User: A loop histidine of my target, a GrpB family protein from Bacillota, sits against two helices of a 75-residue minibinder. What surrounds it?

Target sequence: MRRVQVNLYDETWPLRYEAERKKLERIFQSEVIDIFHIGSTSVAGLKAKPVIDIMLIVKDIERVDQRNQQMRMINYEPKGEHGMIGRRFFQKGGNQRTHHVHVFEQGDSNVTRHLAFRDYLCSHSEVRKEYGNLKHRLAMQFPNDFDSYIEGKSQFVSEIEKKAMKWCESH

Starting binder: RLEELLAYLNNEEALKLLEKALEDYYDNAEFLGPNAIKALGRVAKDIFKKFGVKITEKEGEEFAKRFIEIDREKQ

Co-folded model of the target and the binder:
Amino acid sequence: MRRVQVNLYDETWPLRYEAERKKLERIFQSEVIDIFHIGSTSVAGLKAKPVIDIMLIVKDIERVDQRNQQMRMINYEPKGEHGMIGRRFFQKGGNQRTHHVHVFEQGDSNVTRHLAFRDYLCSHSEVRKEYGNLKHRLAMQFPNDFDSYIEGKSQFVSEIEKKAMKWCESH
Amino acid sequence: RLEELLAYLNNEEALKLLEKALEDYYDNAEFLGPNAIKALGRVAKDIFKKFGVKITEKEGEEFAKRFIEIDREKQ
């Protein structure tokens, strides 16, 4: 049975991101275009599952596979595309998941989408509060039913993604 | 065709791989958003290939939806 985990915002989440960012810079060196903290843990004040999502933007996605052993040496499991074409995905923490690294090639549309979502929530406190409250209510209602938790917020997330993309185009 | 794929849930090795894929789906669904089910379908497609079963992305997605429903019913 899968436990729904939604925590209050933890002020250490940016520090945990930064620690991994430095390691990724050393491993990928000149391949790095940019590295971002993304997902709900990147939005100050937002309730979130305590897993740090990191987006690594690289010059050539096919060269990422050459770094799989170095990633294992810092405790990431390489997962290849893991169901998202053009991504490389890495997981840290095993069953006690702590970090995800999502690697995209420069120009991938997923880069803009995730940054827009993050930036929109950072800039719109009312939306951020509403989303955090929705997550809290769903976690209380479905503490051991992750599917119902995800389904309950899916429309809200979809609507915010659309608004975020439109908002970023005008800014 | 879906029934044929679901029969693999009775195969111990296949079930182990498919359940791990489902756990990863739950871990990543918030990040993946509307693409989450499609992603699970692609992972399932890769798993079925290991058992000599070639399926389309659409068939993988149909399997993923049903697999999630089956898992939801256990809860």

Expert: That is the target's His82, which meets binder helices 2 and 3. Helix 2 runs across a site rich in lysine and arginine, with nonpolar patches around target Ile38 and Phe146, while helix 4 reaches the edge. All structures and binding outcomes here are predicted by computation, not measured.

User: What does Leu22→Tyr do in binder helix 2?

Expert: It is predicted to be neutral. Leucine has no consistent partner, and although the tyrosine hydrogen-bonds to target Asp147, that brings no clear gain. The parent sequence, the best so far, keeps leucine.

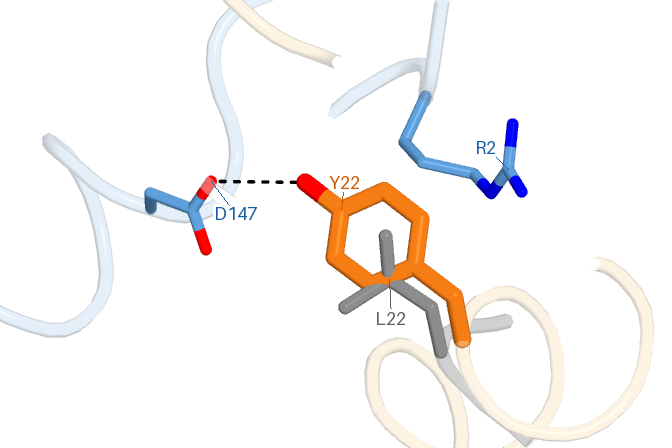
Leu22→Tyr near target Arg2 and Asp147, with the old side chain gray, the new one orange and target residues blue. The close-ups each come from a single predicted structure, whose polar contacts are dashed; the text counts only contacts that most of the models share.

User: And Asp71→Leu, in helix 4?

Expert: The prediction is neutral. The aspartate's salt bridge to target Arg2 disappears and leucine finds no lasting contact, so that bridge seems dispensable. The parent stands.

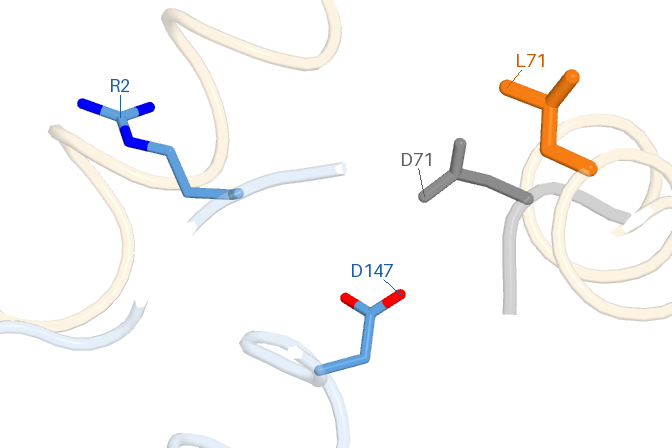
Asp71→Leu with target Arg2 and Asp147.

User: What about Leu22→Asp?

Expert: This too is predicted to be neutral, and is not kept. Where leucine was unengaged, aspartate puts a negative charge near target Asp147. Tolerating both this and tyrosine suggests an undemanding position.

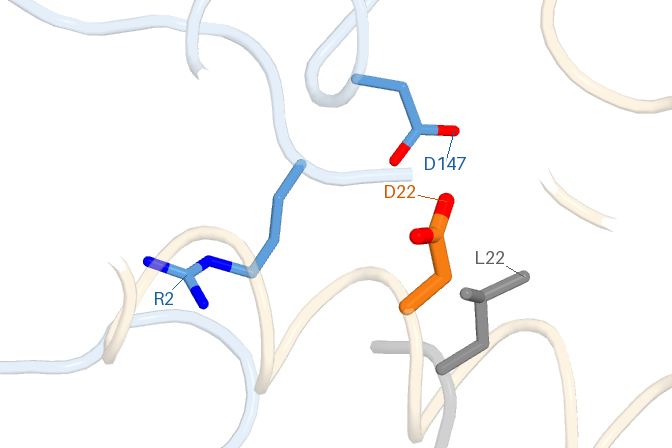
Leu22→Asp beside target Arg2 and Asp147.

User: How does Glu23→Asp/Asn28→Gln/Ala36→Tyr fare?

Expert: The step is predicted to be beneficial and becomes the parent. Binder positions 23 and 36 had no regular partners; now Asp23 forms a salt bridge with target Arg2, and Tyr36, in helix 3, rests on target Ile150. Gln28 keeps asparagine's contact with target Phe89 and, being longer, also hydrogen-bonds to Arg87. Any of these could help, but their shares cannot be separated.

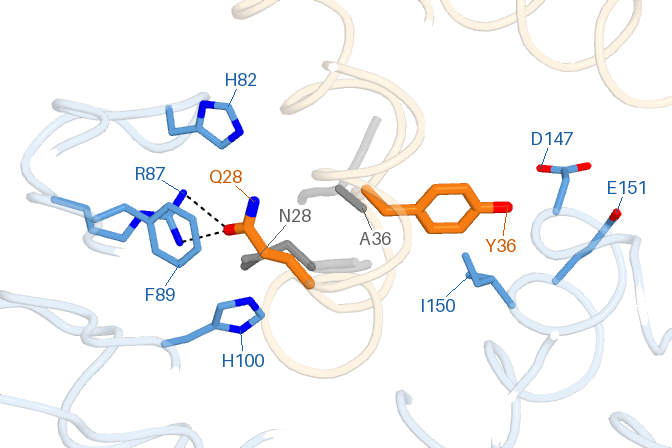
Asn28→Gln and Ala36→Tyr among target His82, Arg87, Phe89, Asp147 and Ile150.

User: From that parent, what does Glu30→Gln do in helix 2?

Expert: It comes out neutral in the predictions. Glutamate hydrogen-bonds to target Ser40 and Tyr131 and pairs with Lys135, whereas glutamine only grazes this area. Binder Phe31 shifts and gains a backbone hydrogen bond to target Arg113, but the contacts do not really explain why the loss costs so little. Glu30 stays.

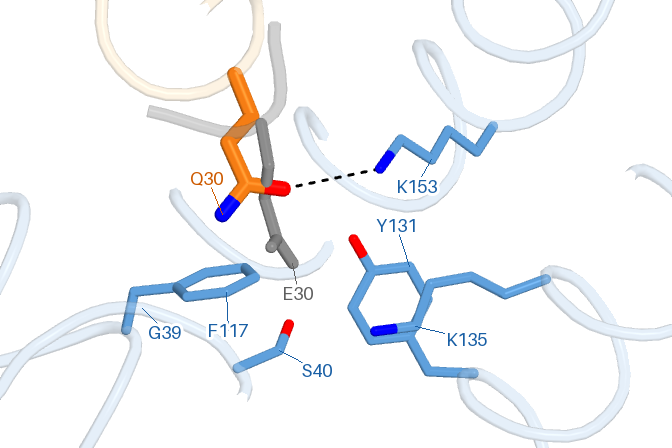
Glu30→Gln facing target Ser40, Tyr131, Lys135 and Lys153.

User: And Gln28→Arg?

Expert: That is predicted to be deleterious and is dropped. Arginine still lies against target Phe89 and reaches His102, but the hydrogen bond to Arg87 gives way to two positive charges close together. Repulsion is a likely cause. Binder Phe31 also leaves target Met84 and Phe104, though it did so in the neutral Gln30 variant too.

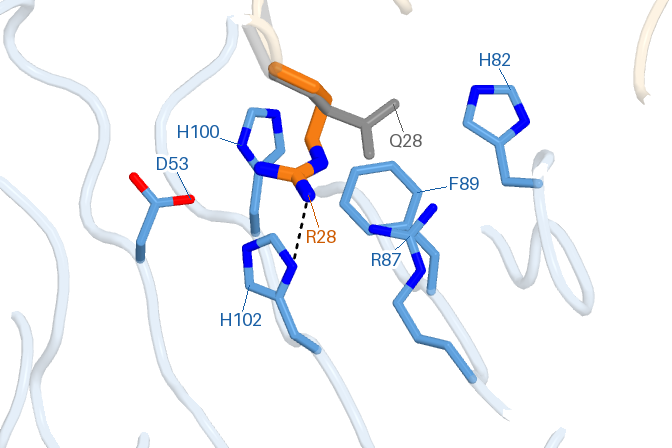
Gln28→Arg near target Arg87, Phe89 and His102.

User: What happens with Val43→Ala in helix 3?

Expert: A deleterious effect is predicted, so valine remains. Its branched side chain leans on target His82, while alanine only brushes Gly83, and binder Ala39 loses its own contact with that glycine. The smaller side chain probably leaves this loop poorly supported.

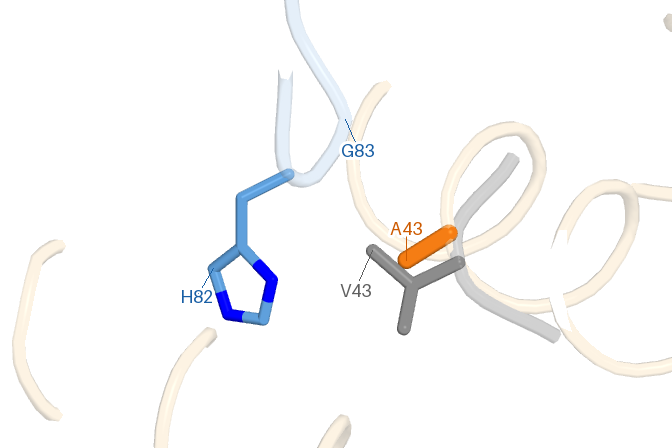
Val43→Ala opposite target His82 and Gly83.

User: How about Gln28→Glu?

Expert: The change is predicted to be neutral. Glutamate keeps the contact with target Phe89, turns the Arg87 hydrogen bond into a salt bridge and hydrogen-bonds to His82. Either an amide or an acid apparently suits this spot, since both can accept hydrogen bonds from arginine. The parent keeps Gln28.

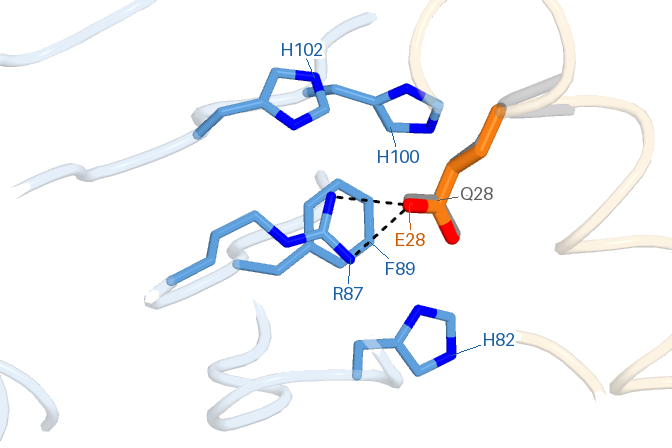
Gln28→Glu with target His82, Arg87 and Phe89.

User: What does Asp27→Ala do in helix 2?

Expert: It is predicted to be beneficial, and Ala27 is carried forward. Aspartate's salt bridges to target Lys49 and Arg97 go, a backbone hydrogen bond to Lys49 appears, and binder Leu22 settles against target Arg2. Salt bridges may barely repay the cost of stripping water from their charges, so a small residue could fit better here, though that is an inference.

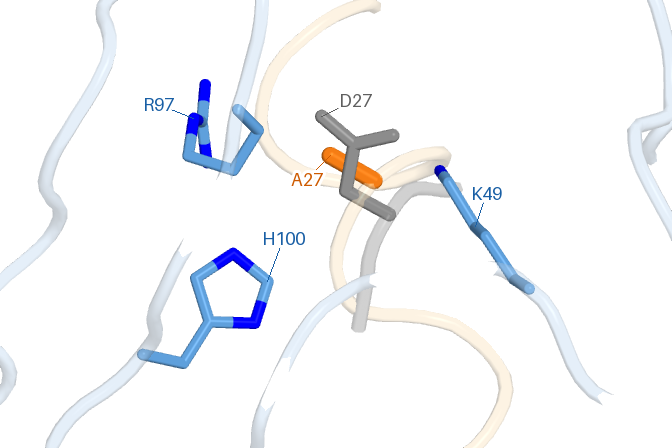
Asp27→Ala near target Lys49 and Arg97.

User: And its neighbour, Tyr26→Lys?

Expert: Lysine is predicted to be deleterious, so tyrosine stays. The aromatic ring spans target Arg2, Phe146 and Ile150; lysine retains the first two but loses Ile150, and binder Leu22 comes away from Arg2. A thin, charged chain is probably a poor cover for this patch.

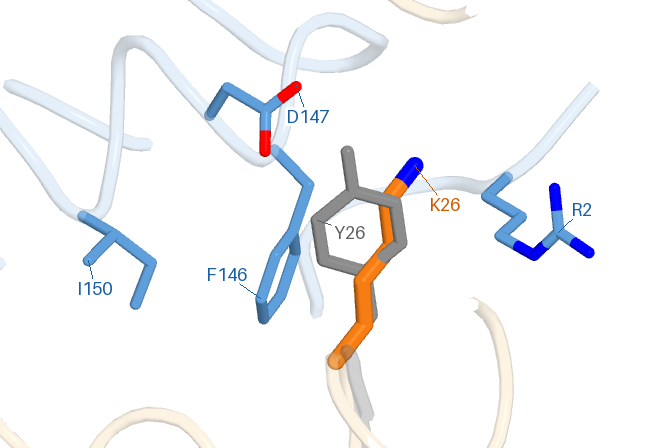
Tyr26→Lys against target Arg2, Phe146 and Ile150.

User: What about Ala39→Arg in helix 3?

Expert: The predictions rate it deleterious, and it is set aside. Alanine sits against target Gly83. Arginine touches Met84 as well, while binder Phe31 loses Met84 and Phe104. It may crowd the loop, and it adds positive charge to an already basic site.

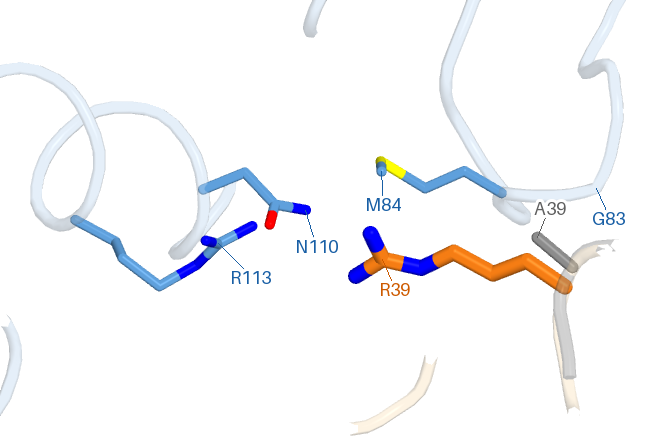
Ala39→Arg beside target Gly83, Met84 and Arg113.

User: And Ala29→Asp in helix 2?

Expert: This step is predicted to be deleterious. Aspartate trades alanine's nonpolar contact with target Ile150 for a salt bridge to Lys153, and binder Gln28 loses a hydrogen bond it makes to target His82 in this parent. A carboxylate beside a nonpolar patch plausibly costs more than the bridge returns. Ala29 is retained.

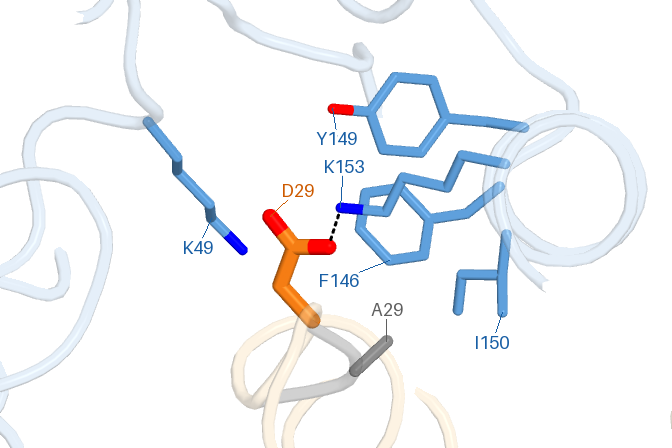
Ala29→Asp near target Phe146, Ile150 and Lys153.

User: What comes of Ala27→Pro/Ala39→Ile/Arg72→Met?

Expert: Together they are predicted to be strongly deleterious, and none is kept. Pro27 touches target Arg97 but lacks alanine's backbone bond to Lys49. Ile39 still meets target Gly83, with more bulk. In helix 4, Met72 stays against target Asp145 but cannot make arginine's salt bridges to Asp145 and Asp147. Proline can also distort a helix, yet no single change can be blamed.

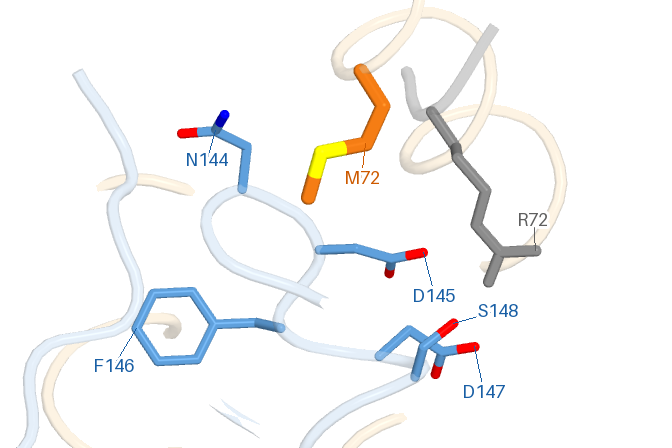
Arg72→Met facing target Asp145 and Asp147.

User: How does Glu30→Leu fare?

Expert: It is predicted to be deleterious, leaving the parent as it is. Leucine lies against target Lys153 and Val157, giving up glutamate's bonds to Ser40, Tyr131, Lys135 and Lys153. Since uncharged glutamine was tolerated on an earlier parent, polarity may matter more here than charge.

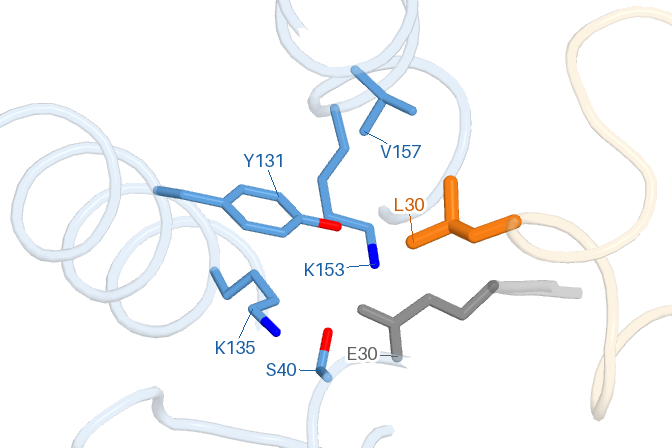
Glu30→Leu among target Ser40, Tyr131, Lys135, Lys153 and Val157.

User: And Tyr25→Ile in helix 2?

Expert: The predicted effect is strongly beneficial, and this becomes the parent. Both side chains rest on target His82, and binder Glu30 gains a hydrogen bond to the backbone of target Ser40. Compact isoleucine may let the helix seat better, but such modest differences do not explain so large a gain.

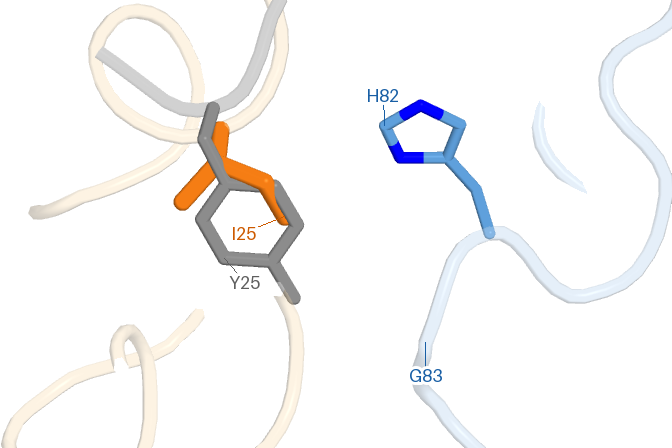
Tyr25→Ile at target His82 and Gly83.

User: What about Phe31→Tyr/Ala39→Gly/Asp71→Asn?

Expert: That combination is predicted to be strongly deleterious and is discarded. Phe31 nestles among target Ile38, Met84, His102, Phe104 and His114. Tyrosine loses Met84 and Phe104, while hydrogen-bonding to Asp53 and, through its backbone, Arg113. Gly39 scarcely reaches target Gly83, and Asn71 loses the bridge to target Arg2. That bridge seemed dispensable earlier, so suspicion falls on the added hydroxyl or the helix-weakening glycine, though neither is tested alone.

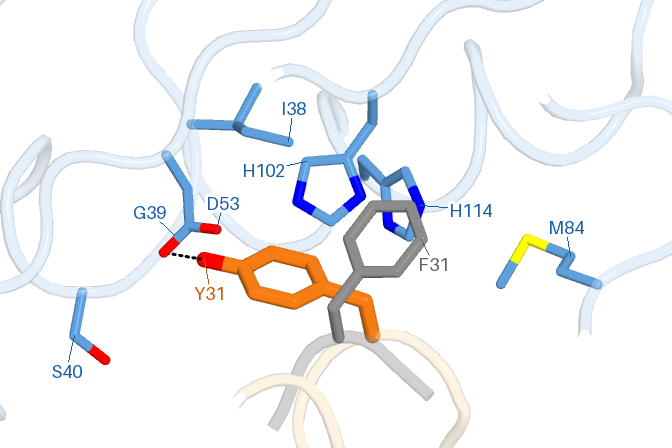
Phe31→Tyr among target Ile38, Asp53, Met84, His102 and His114.

User: Which design is best overall, and what does this target want?

Expert: The best carries Glu23→Asp/Tyr25→Ile/Asp27→Ala/Asn28→Gln/Ala36→Tyr. It is predicted to be far better than the start, with a confidently modelled interface.

Final binder: RLEELLAYLNNEEALKLLEKALDDIYAQAEFLGPNYIKALGRVAKDIFKKFGVKITEKEGEEFAKRFIEIDREKQ

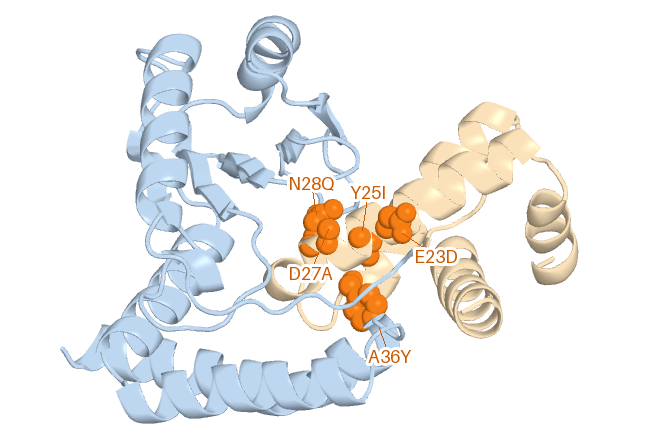
The final complex, with the target pale blue, the binder pale orange and side chains that differ from the start as orange spheres.

The predictions favor an interface carried by binder helix 2 and supported by helix 3. Target His82 is best met by compact nonpolar side chains, the binder's Ile25 and Val43. The target's Phe146 and Ile150 patch suits aromatic Tyr26 and small Ala29, with Tyr36 alongside. Binder Phe31 fills the pocket by target Ile38, though it is never varied alone.

At the polar positions, they favor glutamine or glutamate at binder 28, facing target Arg87, and the same pair at 30, near target Ser40 and Tyr131. Alanine is preferred to aspartate at binder 27 and to arginine at 39, while 22 and 71 appear tolerant.

They disfavor positive charge at binder 26, 28 or 39, an acid at 29, leucine at 30 and shrinking Val43. Even on this basic surface, adding a salt bridge does not by itself improve predicted binding.